# Substitutions in an antibody Fv designed against PF0239

The target was the UPF0147 protein PF0239 from Pyrococcus furiosus: MIVEVVVMTNIEERINQIIQVLREQVVQDTAVPRNIRRAAEQAIEALQNKEKEPAVRAADAIAILEEISEDPNMPLHTRTIIWEVLGALEQIK

The starting Fv was: VH: QVQLVQSGAEVKKPGASVKVSCKAFGYILTSHYIHWVRQAPGQGLEWVGWIGDPFGRTNYAQKFQGRVTMTRDTSISTAYMELSRLRSDDTAVYYCARLVLRGYYFDIWGQGTMVTVSS VL: DIQMTQSPSSVSASVGDRVTIACRASESIGKYLNWYQQRPGKAPQLLIYAADTLESGVPSRFSGSGSGTDFTLTINSLQPEDFATYYCQQGHDTPLTFGGGTKLEIK

The predicted pose of the binder on its target:
Amino acid sequence: MIVEVVVMTNIEERINQIIQVLREQVVQDTAVPRNIRRAAEQAIEALQNKEKEPAVRAADAIAILEEISEDPNMPLHTRTIIWEVLGALEQIK
Amino acid sequence: QVQLVQSGAEVKKPGASVKVSCKAFGYILTSHYIHWVRQAPGQGLEWVGWIGDPFGRTNYAQKFQGRVTMTRDTSISTAYMELSRLRSDDTAVYYCARLVLRGYYFDIWGQGTMVTVSS
Amino acid sequence: DIQMTQSPSSVSASVGDRVTIACRASESIGKYLNWYQQRPGKAPQLLIYAADTLESGVPSRFSGSGSGTDFTLTINSLQPEDFATYYCQQGHDTPLTFGGGTKLEIK
């Protein structure tokens, strides 16, 4: 039980960390195109859906972010953040 | 005072590995990305790759794929670059550099680590 | 990959001279162009980012200009400490690439 509680806490902490990065580095960055900021908001909403398991939340967020990941209007600093976030989401099982 | 301090010079034989450290002072290591750039004697600058934070994802130049591993230990504010299967043309000064993400430029550089690969 | 071409590869000049160094990108990089100074035996140091913005603490005799594919670094009234190698670097796309360098030597 203690090990299971620690594991679930670590997974939710990872998700919260991903949400914070998306919010602070993408959603709140007015230099980022609106369609990309909206995709980040939708990914945050998917990650916050506690009715689903963490892996399902992560998969939903991945699908949203991959759709915009090759947008030519995305600045390199934003592409870097999205790419790193996708890698972190892929680790949530 | 913000600075990056690297480990000392290394002399290696072909086929060996080298691991260079880069310790951050005056800022939180995970607040910026660390890139690695090398410079062969008398030559220009060549990008090796980077390790991202807070998630630790890595991106390596194609030339180094399969031979380079970048890691970090946040508890001691240190980033690492390990290069394996060394050859004589890996002889270079290896720099770690802090990326400023907006604008994609390097504002702080380590002092460099000379790695010499000779028979 | 974005190729960065610097010219000249070297230049000889005297203290007090004006020097201009060119950097050309193989495709448009907007204003994502940065300049570094490297003194012999030392690490590179940032001079200019975003094509024309001086880094804090860099003397005002340094200036940058350009956008798209053609960029310049200008050094007004050279000082003894300016004799170094200068590199441009694009921050537009990975892999990050540097120009070949311009060595500024004392005449």

Numbering is sequential along each chain. Binder residues are marked VH or VL, and unmarked residues belong to the target. All structures and outcomes were predicted computationally, and none was tested in the laboratory.

The site was largely helical, spanning Q17 to V21 and L76 to A88, with D29 in a nearby loop. CDR-H2 lay across both helical stretches, and VH Y33 hydrogen-bonded to E84. CDR-H3 covered L76, H77, T80 and I81 and reached D29, while CDR-L3 met L76 and R79.

## 1. VH P54→F

For target binding, VH P54→F was predicted to be beneficial. Proline in this CDR-H2 position had rested against Q17 and V21. Phenylalanine contacted V21, Q25 and E84 and formed a backbone hydrogen bond to E84. Proline lacks an amide hydrogen, so freeing the backbone to donate one may explain the gain. The mutant became the current lead.

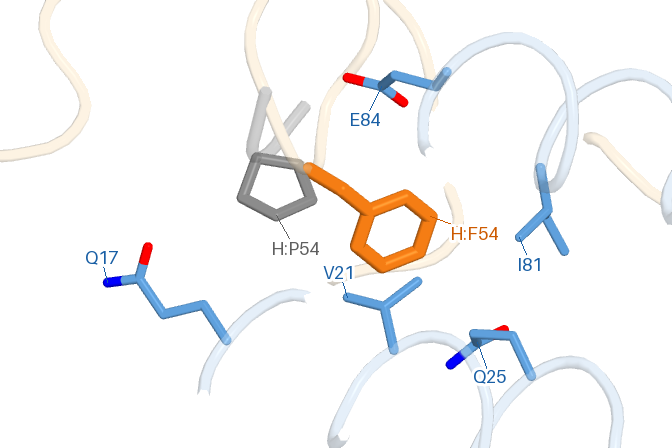
VH P54→F beside Q17, V21, Q25 and E84, with the old side chain gray, the new one orange and target residues blue. In every panel, a dashed line is a polar contact in that particular model; the discussion ignores those that don't recur across predictions.

## 2. VH Y33→N + VH F55→I

With VH Y33→N + VH F55→I, binding was expected to fall sharply. Asparagine kept the hydrogen bond to E84 but lost the tyrosine's packing against T80 and E84. VH F55 had bridged both helices through Q17, I18, V21, E84, V85 and A88, whereas isoleucine reached only G87 and A88. Either missing ring could have been responsible, and neither substitution was kept.

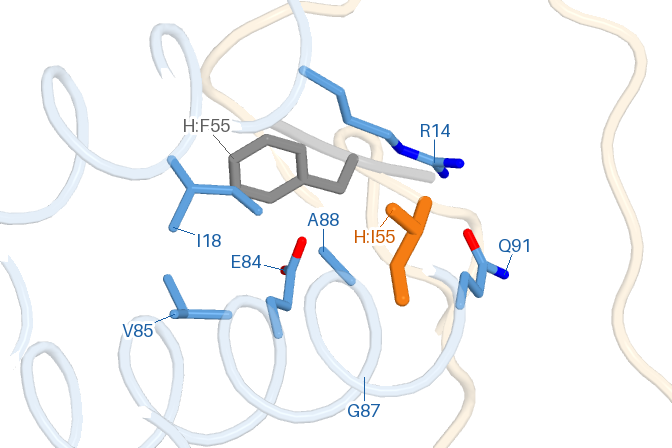
VH F55→I with I18, E84, V85, G87 and A88.

## 3. VH R57→F + VH R102→Y

Against the current lead, VH R57→F + VH R102→Y was predicted to bind far worse. VH F57 extended to A88 and Q91 but gave up the arginine's hydrogen bond to the W83 backbone. In CDR-H3, VH Y102 lay against A31 and H77 and could not replace the salt bridge to D29. The added packing apparently did not offset the polar losses, and the pair was dropped.

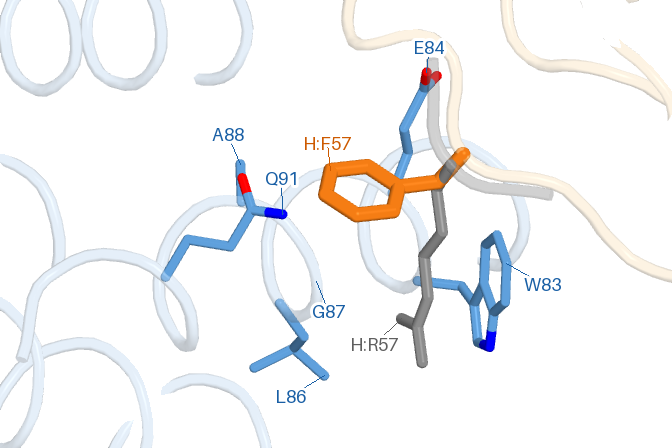
VH R57→F with W83, E84, G87, A88 and Q91.

## 4. VH G52→H

In the VH G52→H mutant, modelled binding was much weaker than in the current lead. This CDR-H2 glycine had only grazed E84. The histidine mutant could not be placed reliably, so contacts offered no explanation, although the loop may need glycine's small size or flexibility. Glycine was retained.

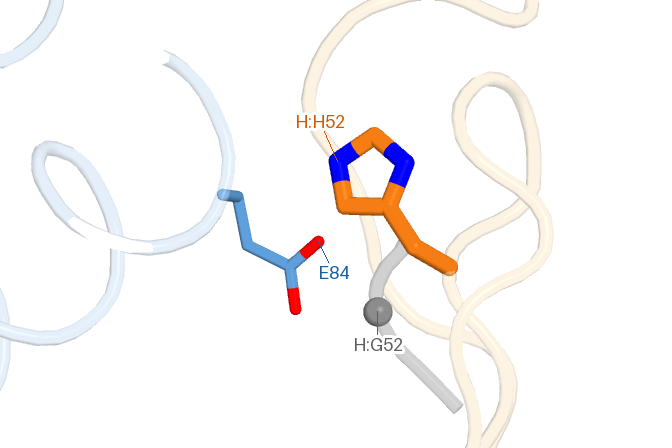
VH G52→H shown with E84.

## 5. VH R57→I + VL T94→E

VH R57→I + VL T94→E had a favorable effect on predicted binding. Isoleucine stayed against E84 and G87 but relinquished W83, which gained a backbone hydrogen bond with VH T58. VL E94 contacted L76, where threonine had made no stable contact in the current lead. Either substitution could have supplied the benefit, and both were carried forward.

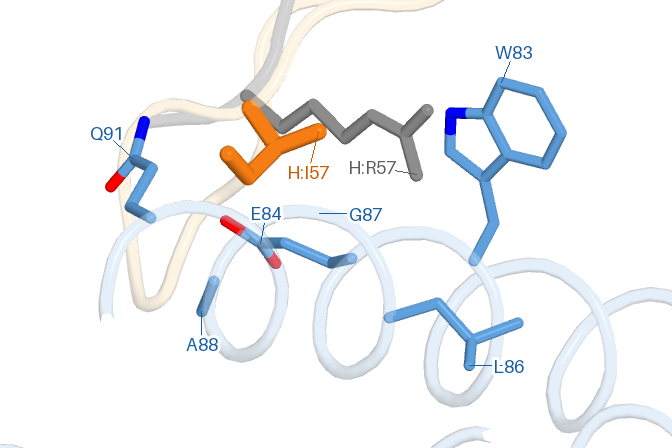
VH R57→I with W83, E84 and G87.

## 6. VH Y104→Q + VL H92→M

For VH Y104→Q + VL H92→M, binding was expected to decline. Glutamine preserved the L76 contact and the hydrogen bond to T80, but not the ring's packing against H77 and T80. VL M92 engaged L76 more closely than histidine had and added a backbone hydrogen bond to R79. Loss of the aromatic surface may have outweighed these gains, and the current lead stood.

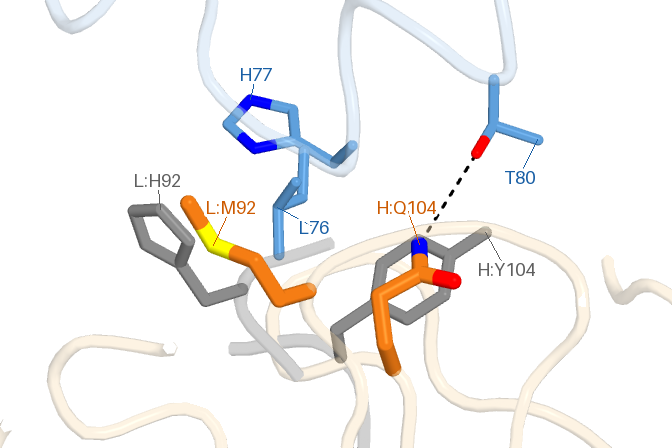
VH Y104→Q + VL H92→M with L76, H77 and T80.

## 7. VH F54→L

VH F54→L was predicted to bind about as well as the current lead. Leucine lost Q25 and I81 but kept V21, E84 and the backbone hydrogen bond to E84. This suggested that the earlier benefit of replacing proline did not require an aromatic ring. Phenylalanine remained in place.

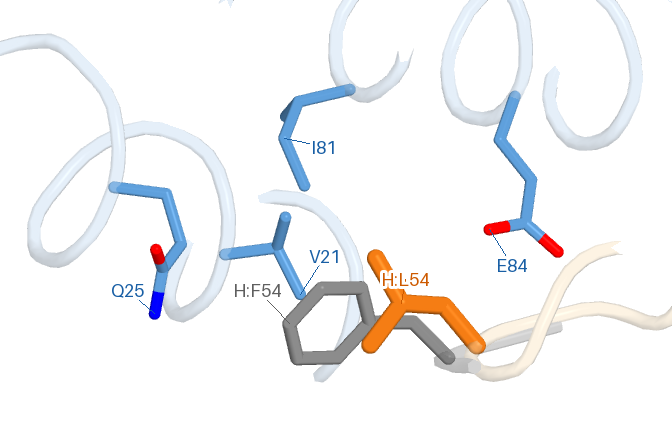
VH F54→L with V21, Q25, I81 and E84.

## 8. VH I57→R + VH R102→S

In the VH I57→R + VH R102→S mutant, computed binding was weaker than in the current lead. VH R57 regained its hold on W83, while VH T58 and VH N59 lost theirs. VH S102 merely brushed H77 and made no salt bridge to D29. That missing charge pair was a plausible cause, though it was not isolated. Neither substitution was adopted.

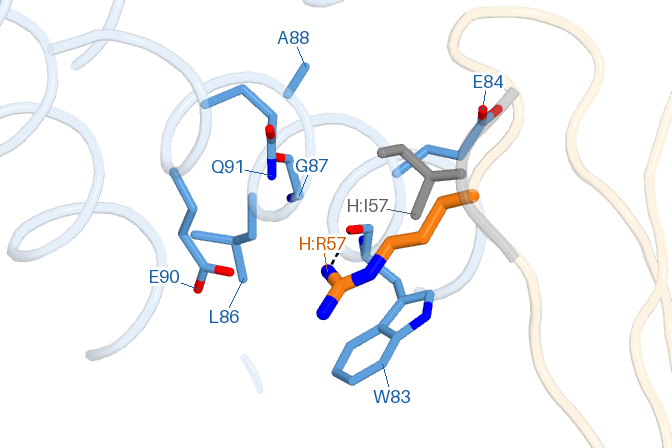
VH I57→R with W83, E84 and G87.

## 9. VH I57→F + VH Y104→F

VH I57→F + VH Y104→F was strongly detrimental to predicted binding. Lacking the tyrosine hydroxyl, VH F104 kept L76 and H77 but lost both its hydrogen bond and its packing with T80. VH F57 spread onto W83, A88 and Q91 and bonded to E84 through its backbone, while VH F54 and VH G56 lost their backbone bonds to E84. Disruption in either loop may have contributed, and the pair was discarded.

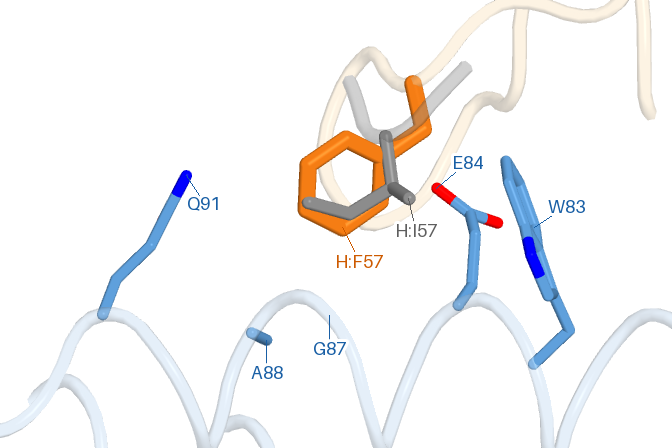
VH I57→F with W83, E84, G87, A88 and Q91.

## 10. VH F54→K + VL D93→F

With VH F54→K + VL D93→F, binding was expected to hold roughly steady. Lysine packed only against V21 but, like leucine, retained the backbone hydrogen bond to E84, again pointing to the main chain as the important feature. Either residue at VL 93 only skimmed L76. The current lead was unchanged.

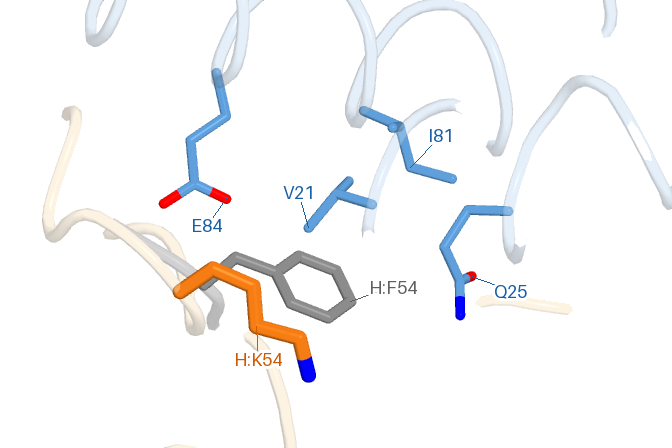
VH F54→K with V21, Q25, I81 and E84.

## 11. VH R102→K + VL E94→D

VH R102→K + VL E94→D roughly matched the current lead in predicted binding. Lysine maintained the D29 salt bridge and the H77 contact, and aspartate lay against L76 as glutamate had. Both substitutions conserved charge, and D29 appeared to accept either basic partner. Neither was carried forward.

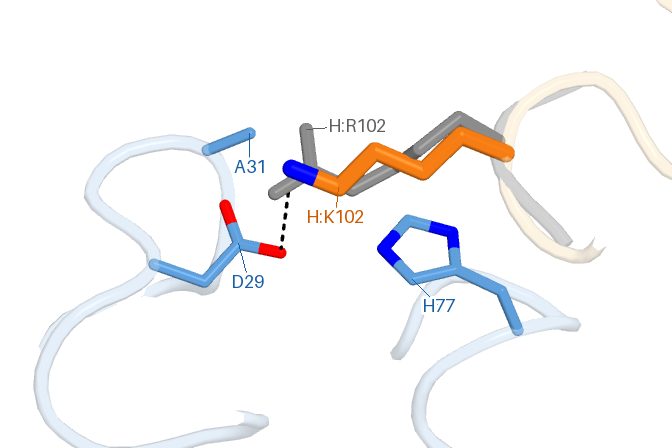
VH R102→K with D29, A31 and H77.

## 12. VL G91→Y + VL D93→S

The VL G91→Y + VL D93→S mutant had a weaker modelled hold on the target than the current lead. Tyrosine pressed against L76, which glycine had hardly reached, and serine exchanged a marginal contact with L76 for one with R79. Elsewhere, VH W50 lost T80, and VH F54 lost I81 and its backbone bond to E84. Added bulk in CDR-L3 may have shifted the heavy chain's fit. The mutant was set aside.

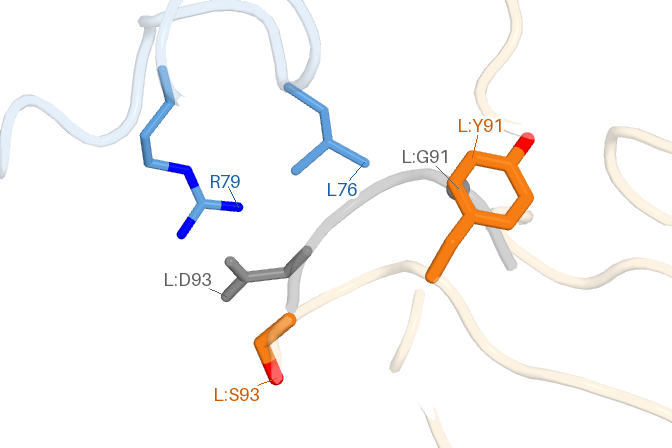
VL G91→Y + VL D93→S with L76 and R79.

## 13. VH I34→M + VL G91→A

For target binding, VH I34→M + VL G91→A was computed to be beneficial. Neither residue at VH 34 made a stable target contact, and alanine, like glycine, only grazed L76. VH R102 gained a hydrogen bond to Q25, but the substituted residues' own contacts did not explain the result. An indirect effect on loop support was possible. Both entered the current lead.

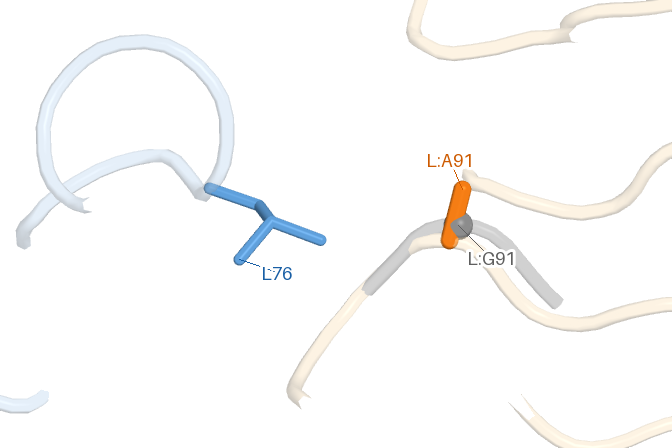
VL G91→A shown with L76.

## 14. VH D53→K

For VH D53→K, binding was expected to rise. Aspartate had placed a negative charge in CDR-H2 close to E84. Lysine made only slight contact with E84, so relief of repulsion was a likelier explanation than a new direct bond. VH W50 also gained packing against E84, although the VH R102 bond to Q25 and a VH I57 backbone bond to E84 disappeared. The substitution was kept.

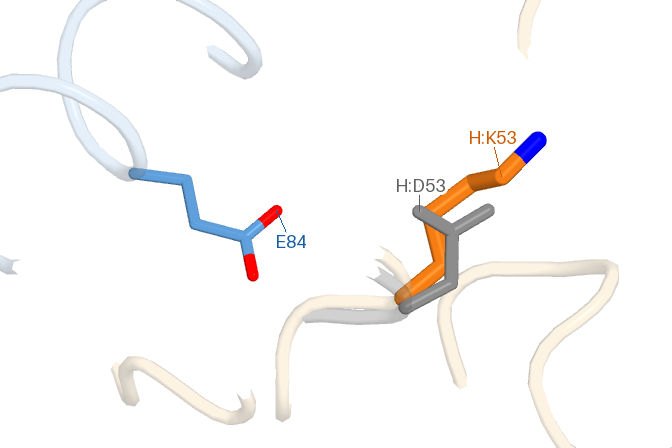
VH D53→K shown with E84.

## 15. VH I57→F

Relative to the current lead, VH I57→F alone was predicted to bind worse. Phenylalanine kept E84, G87 and A88 and added Q91, but VH W50 lost W83 and E84, and VH F55 lost R14. The larger ring seemed to gain surface at its neighbors' expense. Isoleucine was retained.

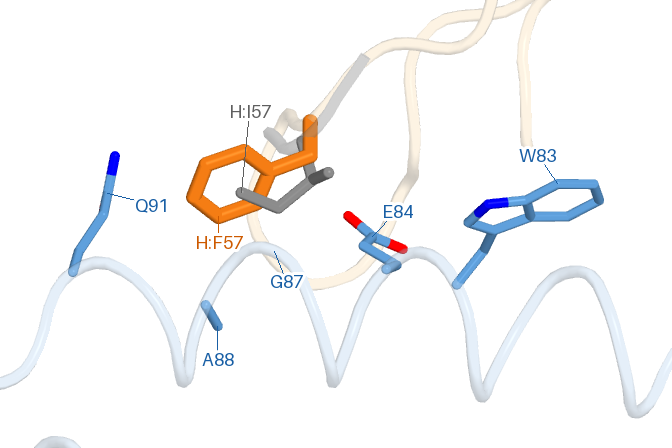
VH I57→F beside W83, E84, G87, A88 and Q91.

## 16. VH F55→H + VL E94→V

In the VH F55→H + VL E94→V mutant, predicted binding was far weaker than in the current lead. The more polar histidine lost all of the phenylalanine's packing across the two helices, making only a backbone hydrogen bond to Q91. VL 94 was peripheral before and after, so VH 55 was the likelier source of the loss. Both substitutions were rejected.

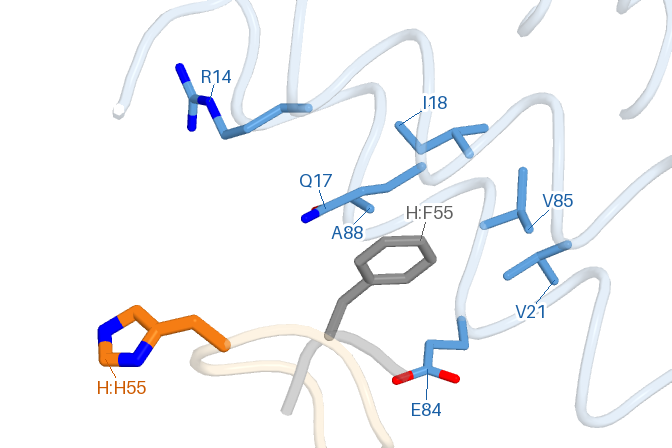
VH F55→H with R14, Q17, I18, V21, E84 and A88.

## 17. VH I57→V

VH I57→V was essentially neutral for modelled binding. Valine met the same residues as isoleucine, namely E84, G87 and A88. A compact branched side chain appeared sufficient over the small G87 and A88. The current lead kept isoleucine.

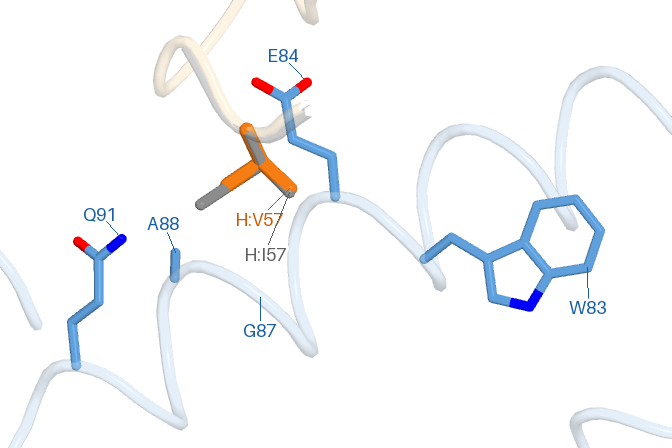
VH I57→V with E84, G87 and A88.

## 18. VH L101→S + VL H92→V

With VH L101→S + VL H92→V, binding was expected to stay about the same. Serine kept H77 but lost T80 and I81, while valine, like histidine, scarcely reached L76. VH R102 also lost its H77 contacts, and VH Y104 its packing against T80. The contacts did not explain why these losses were tolerated. The pair was not adopted.

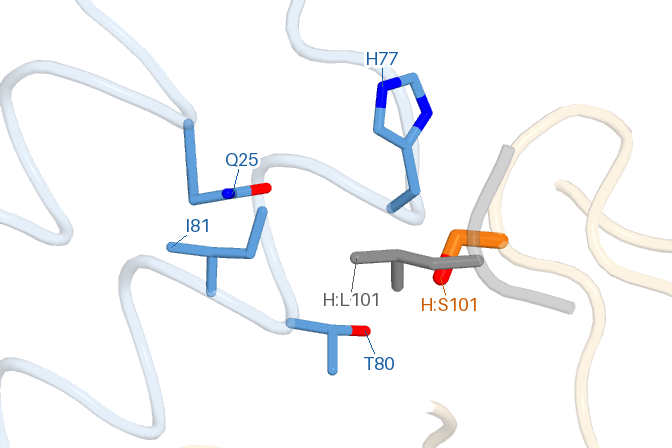
VH L101→S with H77, T80 and I81.

## Final design and target preferences

The best design carried VH I34→M + VH D53→K + VH P54→F + VH R57→I + VL G91→A + VL T94→E. It was predicted to bind far better than the starting Fv, and its interface was modelled with confidence.

Its sequence was: VH: QVQLVQSGAEVKKPGASVKVSCKAFGYILTSHYMHWVRQAPGQGLEWVGWIGKFFGITNYAQKFQGRVTMTRDTSISTAYMELSRLRSDDTAVYYCARLVLRGYYFDIWGQGTMVTVSS VL: DIQMTQSPSSVSASVGDRVTIACRASESIGKYLNWYQQRPGKAPQLLIYAADTLESGVPSRFSGSGSGTDFTLTINSLQPEDFATYYCQQAHDEPLTFGGGTKLEIK

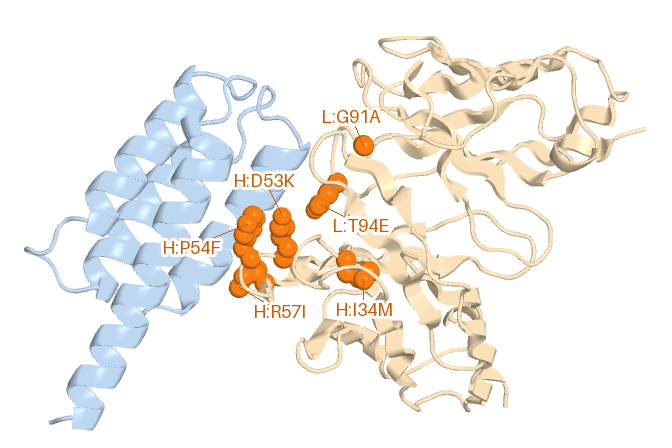
The whole final complex, with the target pale blue, the binder pale orange and side chains that differ from the start as orange spheres.

The predictions favored an interface organized around E84, with hydrogen bonds from VH Y33 and the backbone of VH 54 to 56, and with VH W50 covering T80, W83 and E84. VH 54 accepted phenylalanine, leucine or lysine, all able to donate a backbone hydrogen bond. The preferred residues nearby were lysine at VH 53, a phenylalanine spanning both helices at VH 55, and isoleucine or valine at VH 57.

In CDR-H3, the predictions favored arginine or lysine at VH 102 opposite D29, and tyrosine at VH 104 for both packing and a hydrogen bond to T80. VH 101 appeared more tolerant, and the light chain stayed peripheral. Evidence for these positions, and for VH 33 and VH 55, came only from paired substitutions.

Single substitutions argued against histidine at VH 52, aspartate at VH 53, proline at VH 54 and phenylalanine at VH 57. With less certainty, the predictions also disfavored a bulky residue at VL 91 and loss of the positive charge facing D29.